# A minibinder against a clostridial helix-turn-helix domain

The target is a helix-turn-helix domain protein from Clostridia.

Target sequence: MKRTRLIEARKNAGLSLRQLAQQLGISKSLVVSIENCRCNPSWEVAQRLERFFGIPVGELLAVEPEQPASQGNRNQCLRGSSERPTR

Its site spans helical residues from Ile7 to Asn36, together with loop residues including Lys2, Ser16, Arg38 and Glu83. Many side chains here are basic, with the nonpolar Leu17 and Val32 among them.

The binder has 82 residues and carries all the substitutions.

Starting design: PPELRRAIEFAADMINYYREEDDPDDTLEMEFEVGDLDVTLIFDKSKDIATLIVIDNSGPPGVTTTYTFRVEGGRLVLISVQ

The two are predicted to dock like this:
């Protein structure tokens, strides 16, 4: 499952994964995770996306045909640290 | 083991995604979870070598195993286990 609109926006701007990561101040791996719906961007990253692309971030983060909780979970990004509790 | 198989399948999907990207960096590094497994994928596109560092947290010390694969034709071929 992919965030197609975000991927299209990045490619339309002519940006590599690395270049978008630099614009957002995050790692390339985090950009990959966000684009592939492994996590939601933090609120700060979401705001940078919206300002950078000029597109509402809810639209950028939409997943077709249904939307995940992207609007409500902007502060979920990767599993946190490299070590997190299991259950 | 079904969790490990799913982790390897997801890693292959991310590798194929990354190989299709026109990214000047040769390396993708990412972390993900499958069940009780914490997985770090390190893929070197220039060498077509993928490393999966798998931490199995099903018991109270986690067990770490490192798998090294060669990427051939969009599939992962196991080279070593440590």
């Amino acid at each position: 499952m992919k965030r197609t609109r975000l991927i299209e926006a990045r490619k339309n701007a002519g940006l590599s994964l690395r270049q978008l990561a630099q614009q957002l101040g995050i790692s390339k791996s985090l950009v990959v995770s966000i684009e592939n719906c492994r996590c939601n961007p933090s609120w700060e990253v979401a705001q940078r996306l919206e300002r950078f692309f000029g597109i509402p971030v809810g639209e950028l983060l939409a997943v077709e045909p249904e939307q995940p909780a992207s609007q409500g979970n902007r502060n979920q990004c990767l599993r946190g640290s490299s070590e997190r509790p299991t259950r | 083991p079904p969790e490990l198989r799913r982790a390897i399948e997801f890693a292959a999907d991310m590798i194929n995604y990354y190989r299709e990207e026109d990214d000047p960096d040769d390396t993708l590094e990412m972390e993900f979870e499958v069940g009780d497994l914490d997985v770090t994928l390190i893929f070197d596109k220039s060498k077509d070598i993928a490393t999966l560092i798998v931490i199995d947290n099903s018991g109270p010390p986690g067990v770490t195993t490192t798998y090294t694969f060669r990427v051939e034709g969009g599939r992962l071929v196991l080279i070593s286990v440590q």

All structures and binding outcomes here are computed, and none has been tested by experiment. Each trial builds on, and is compared with, the best design so far.

## The binder's first helix, loop and first strand

Trial 1 makes M14I + T27A, in the first helix and first strand. The starting design cannot be placed reliably on the target, so the old contacts are unknown. The variant is predicted to gain affinity and is carried forward. Ile14 rests against target Val32 and Asn36, while Ala27 forms a backbone hydrogen bond to target Lys28. Either substitution could be responsible.

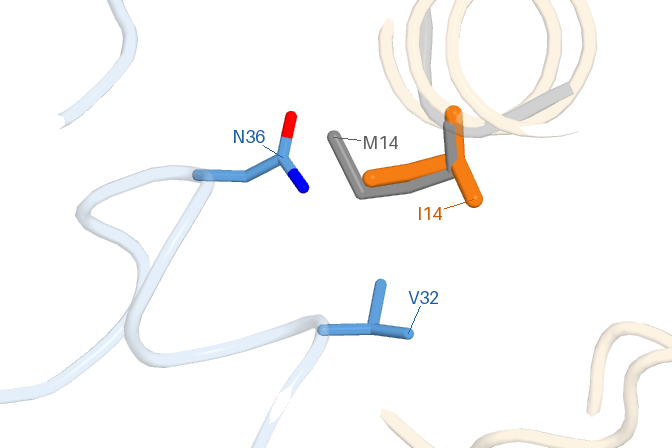
M14I beside target Val32 and Asn36, with the old side chain gray, the new one orange and target residues blue. Throughout, dashed lines are the polar contacts of just the one model drawn; the text counts only contacts that most of the models share.

Trial 2 makes N16D + D23N. Helical Asn16 has no lasting target contact, whereas Asp23, in the loop, touches target Ser16 and hydrogen-bonds to the backbone of Leu17 and Arg18. The variant's predicted affinity is lower, and its placement becomes uncertain. Backbone NH groups may prefer a carboxylate to an amide, though N16D could also contribute.

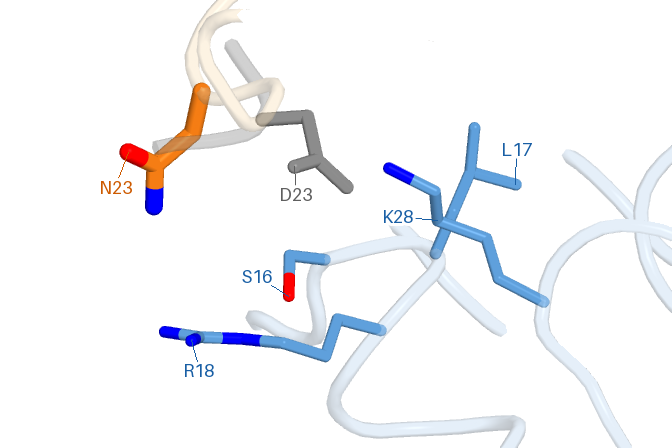
D23N beside target Ser16, Leu17, Arg18 and Lys28.

Trial 3 makes I14F + P24L. Ile14 lies against target Val32 and Asn36, and the loop's Pro24 grazes target Ser16. The pair is modelled as affinity-reducing, with no reliable binding mode. The aromatic ring may be too bulky, or losing proline may loosen the loop.

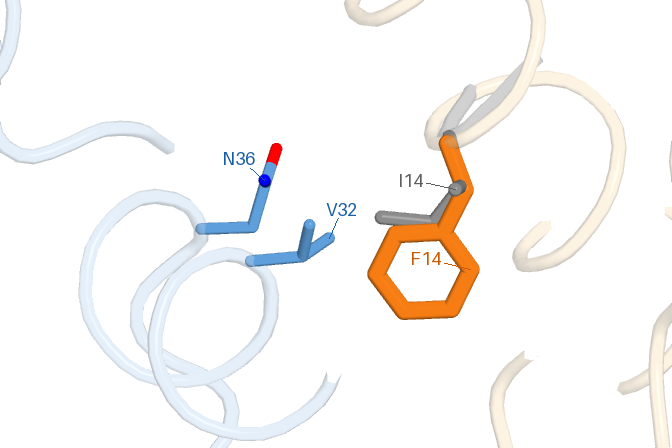
I14F beside target Val32 and Asn36.

Trial 4 makes Y18E + E29R. Helical Tyr18 leans on target Leu17 and hydrogen-bonds to Lys28, while Glu29, in the strand, brushes target Ser29. Impaired binding is predicted, and the complex becomes ill-defined. Glutamate probably cannot replace the ring's nonpolar surface, and arginine adds positive charge near a basic site.

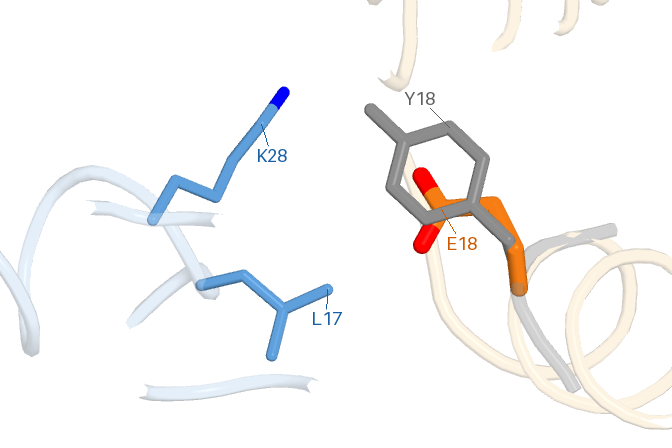
Y18E beside target Leu17 and Lys28.

Trial 5 makes Y17K + D23K. Helical Tyr17 contacts target Lys2, Leu17 and Val32 and hydrogen-bonds to Glu35; Asp23 holds the target backbone. The variant shows far poorer predicted binding and no dependable orientation. The lysines remove a ring and a hydrogen-bond acceptor, and the target's positive charges may repel them.

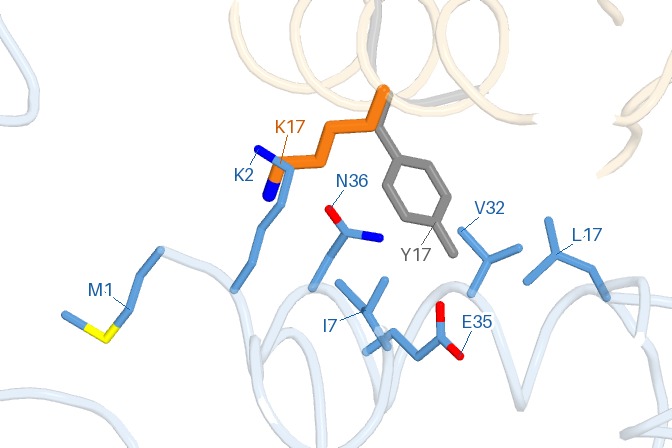
Y17K beside target Lys2, Leu17, Val32 and Glu35.

Trial 6 makes I14R + Y17N, replacing two helical residues that both touch target Val32. The variant is expected to lose much of its affinity, and its position is unresolved. Polar replacements plausibly leave that valine without a nonpolar partner.

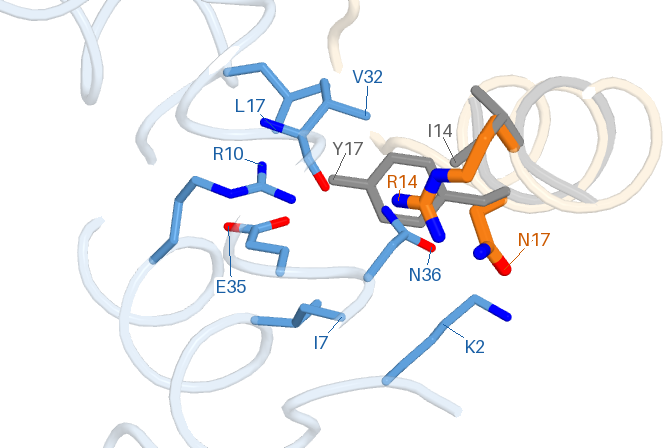
I14R + Y17N beside target Leu17, Val32, Glu35 and Asn36.

## The helix and its neighbors opposite target Arg10 and Val32

Trial 7 makes E21Q alone. Helical Glu21 forms salt bridges with target Arg10 and Lys11 and touches Leu17. Predicted affinity is higher, and the substitution is kept. Gln21 hydrogen-bonds to target Arg10 and still touches Leu17. That leucine gains contact with binder Asp23 but loses binder Tyr17, and Asp23 gives up its bond to the target's Arg18 backbone. A neutral amide may be cheaper to strip of water beside a leucine, outweighing the lost salt bridges.

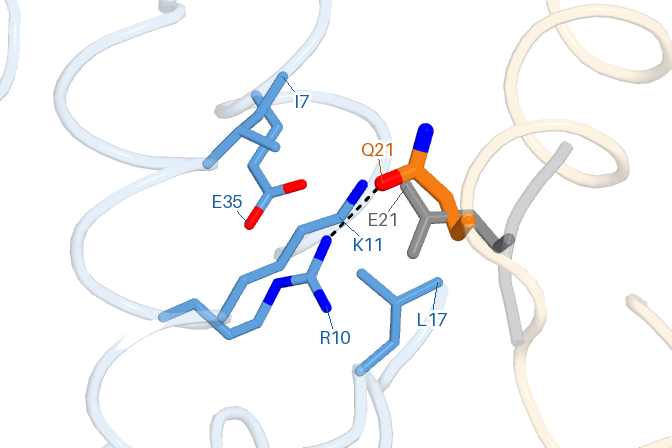
E21Q beside target Arg10, Lys11 and Leu17.

Trial 8 makes E29D, shortening the strand residue that brushes target Ser29. The change is computed to be roughly affinity-neutral and is not kept. Asp29 makes the same glancing contact, suggesting that length matters little here.

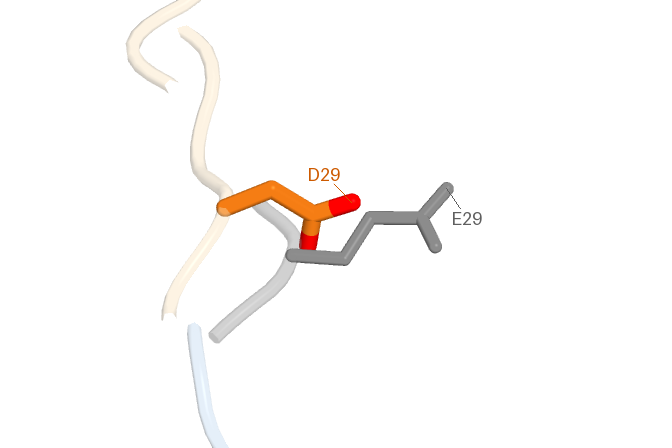
E29D, with no target residue close enough to be drawn.

Trial 9 makes I14T + R19K in the helix. Ile14 sits against target Val32 and Asn36, while Arg19 has no persistent partner on the target. Enhanced binding is predicted, and both are carried forward. Thr14 only skims those two residues, and Lys19 stays clear. Binder Asp13 gains a hydrogen bond to target Asn36 and binder Tyr18 settles against target Lys28, although binder Tyr17 leaves target Lys2. The smaller threonine may let the helix seat better, but its effect is not isolated.

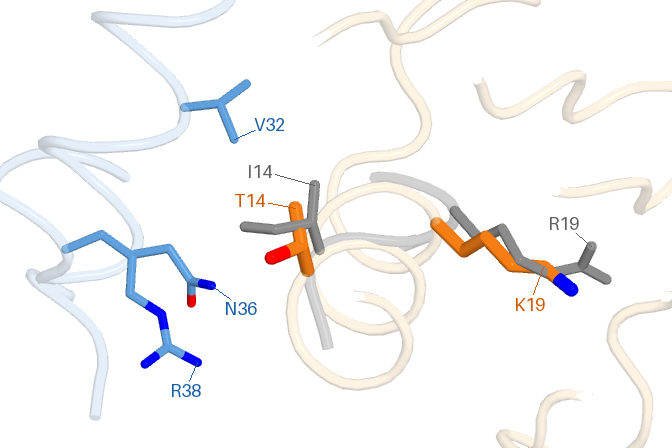
I14T + R19K, with target Val32, Asn36 and Arg38.

Trial 10 makes T14M + A27K. Thr14 lightly touches target Val32 and Asn36, and Ala27 bonds through its backbone to target Lys28. The variant shows much poorer modelled binding. Lys27 retains that bond, Met14 presses on target Asn36, and binder Met30 reaches target Val32. However, binder Asp13 loses both its hydrogen bond to target Asn36 and its salt bridge to Arg38. Methionine may crowd it away, while Lys27 may be repelled by target Lys28.

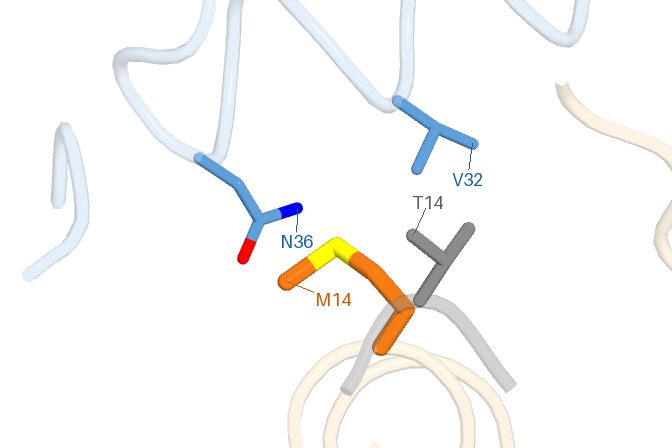
T14M beside target Val32 and Asn36.

Trial 11 makes Q21E + G74D. Gln21 engages target Arg10 and Leu17, while Gly74 lies in a loop with no regular target contact. The variant is predicted to lose affinity sharply and has no settled binding mode. Reversing trial 7 probably costs something, but Glu21 allowed a defined complex earlier, so replacing the flexible glycine may also strain the binder.

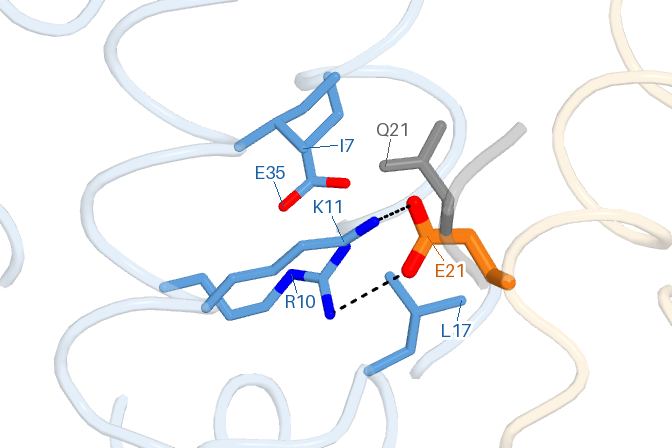
Q21E beside target Arg10, Lys11 and Leu17.

Trial 12 makes Q21L + F32M. Gln21 hydrogen-bonds to target Arg10, whereas Phe32, in the strand, makes no sustained target contact. Predicted affinity is far lower, and the binder cannot be located with confidence. Leucine cannot accept the hydrogen bond, and losing the phenylalanine might disturb the binder's own fold.

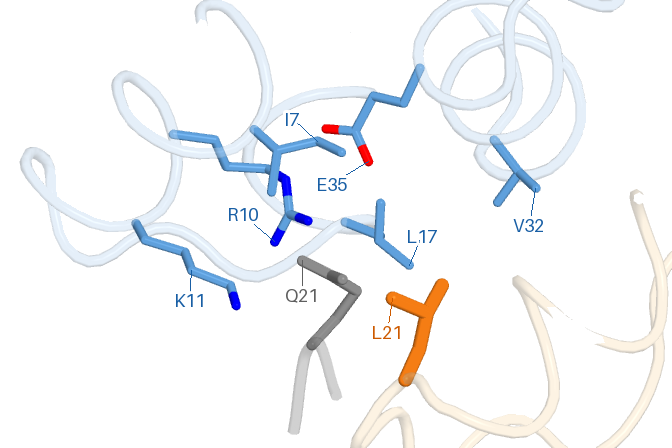
Q21L beside target Arg10, Lys11 and Leu17.

## The loop and helix opposite target Arg18, Lys28 and Arg38

Trial 13 makes P2R + D25E. Pro2 begins the helix without engaging the target, and the loop's Asp25 forms salt bridges with target Arg18 and Lys28. The pair is modelled as affinity-enhancing and is kept. Glu25 preserves both bridges and also lies along target Arg18, while binder Asp23 gains a bridge to target Lys28. The extra methylene probably improves reach, though Arg2, still out of contact, could act indirectly.

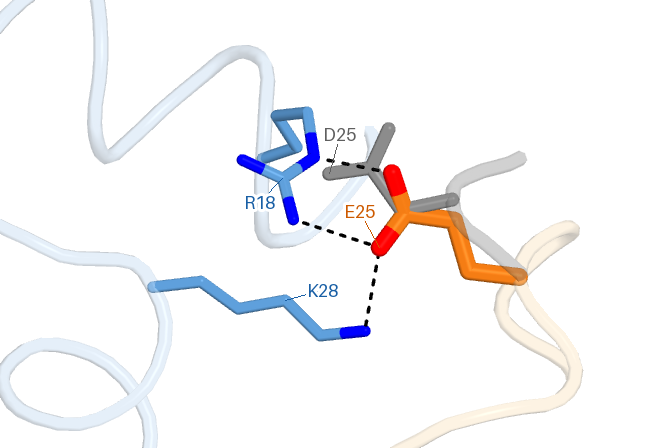
D25E beside target Arg18 and Lys28.

Trial 14 makes D13F + Y18N in the helix. Asp13 binds target Asn36 and Arg38, while Tyr18 contacts target Leu17 and hydrogen-bonds to Lys28. Severe impairment is predicted, with no trustworthy arrangement of the complex. Phenylalanine cannot make aspartate's polar bonds, and asparagine is probably too short to stand in for tyrosine.

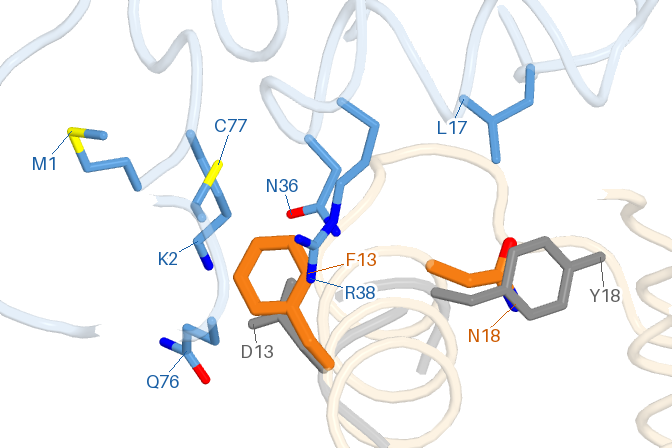
D13F + Y18N beside target Leu17, Asn36 and Arg38.

Trial 15 makes T14M + E25D. Thr14 skims target Val32, Asn36 and Arg38, and Glu25 pairs with target Arg18 and Lys28. The variant shows far poorer predicted binding. Met14 fits against target Val32 and Asn36, while Asp25 keeps both salt bridges but no longer lies along target Arg18. These contacts hardly explain so large a drop. Methionine is suspect because it also features in trial 10, though it is never tested alone.

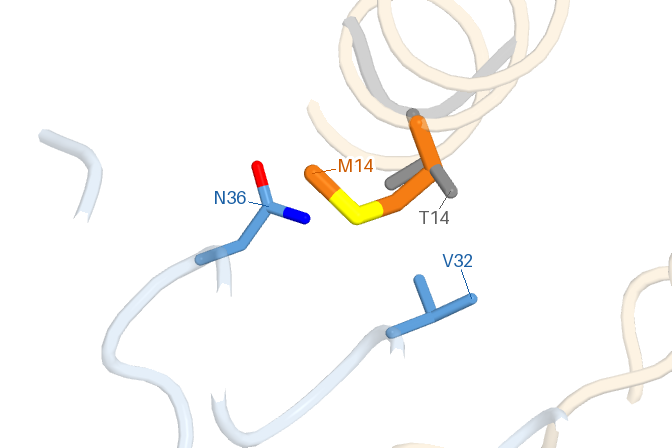
T14M beside target Val32 and Asn36.

## The edge at target Glu83

Trial 16 makes R6H + V34R. Helical Arg6 forms a salt bridge with target Glu83, which the strand's Val34 just reaches. The variant is expected to lose affinity. Neither new residue holds a target contact. Histidine, shorter and mostly uncharged, is probably a poor partner for the glutamate, and Arg34 does not take over.

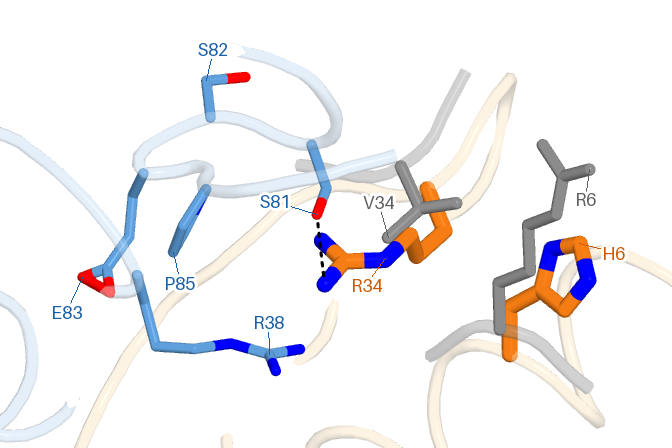
R6H + V34R, with target Arg38, Ser82 and Glu83.

## The whole interface

The best design overall comes from trial 13 and differs from the start by P2R + M14T + R19K + E21Q + D25E + T27A. Its predicted binding is far better, and its modelled interface is well defined.

Final design: PRELRRAIEFAADTINYYKEQDDPEDALEMEFEVGDLDVTLIFDKSKDIATLIVIDNSGPPGVTTTYTFRVEGGRLVLISVQ

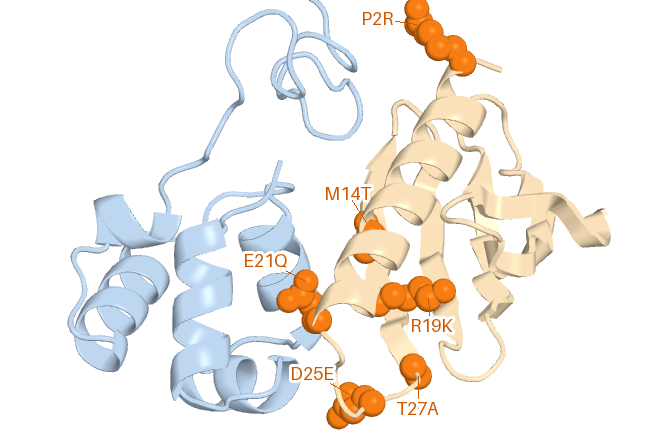
The final complex, with the target pale blue, the binder pale orange and side chains that differ from the start as orange spheres.

The predictions favor a helix with aromatic contacts ringed by polar bonds. Binder Tyr17 covers target Ile7, Val32 and Asn36 and hydrogen-bonds to Glu35, while binder Tyr18 meets target Leu17 and Lys28. Binder Phe10 and Met30 rest on target Arg38 and Val32, respectively. Binder position 14 does best with small threonine, and position 21 with neutral glutamine facing target Arg10.

Around these, the modelled interface pairs opposite charges: binder Asp13 with target Arg38, Glu20 with target Lys2, and Arg6 with target Glu83. In the binder's loop, Asp23 and Glu25 engage the target's Leu17 backbone, Arg18 and Lys28, with Pro24 against target Ser16. Binder Ala27 adds a backbone bond to target Lys28.

The predictions disfavor replacing either tyrosine with a polar residue, removing the acids at binder positions 13 and 23, placing methionine, phenylalanine or arginine at 14, and bringing lysine near target Lys28. Most of these warnings come from paired substitutions, so each residue's share remains an inference.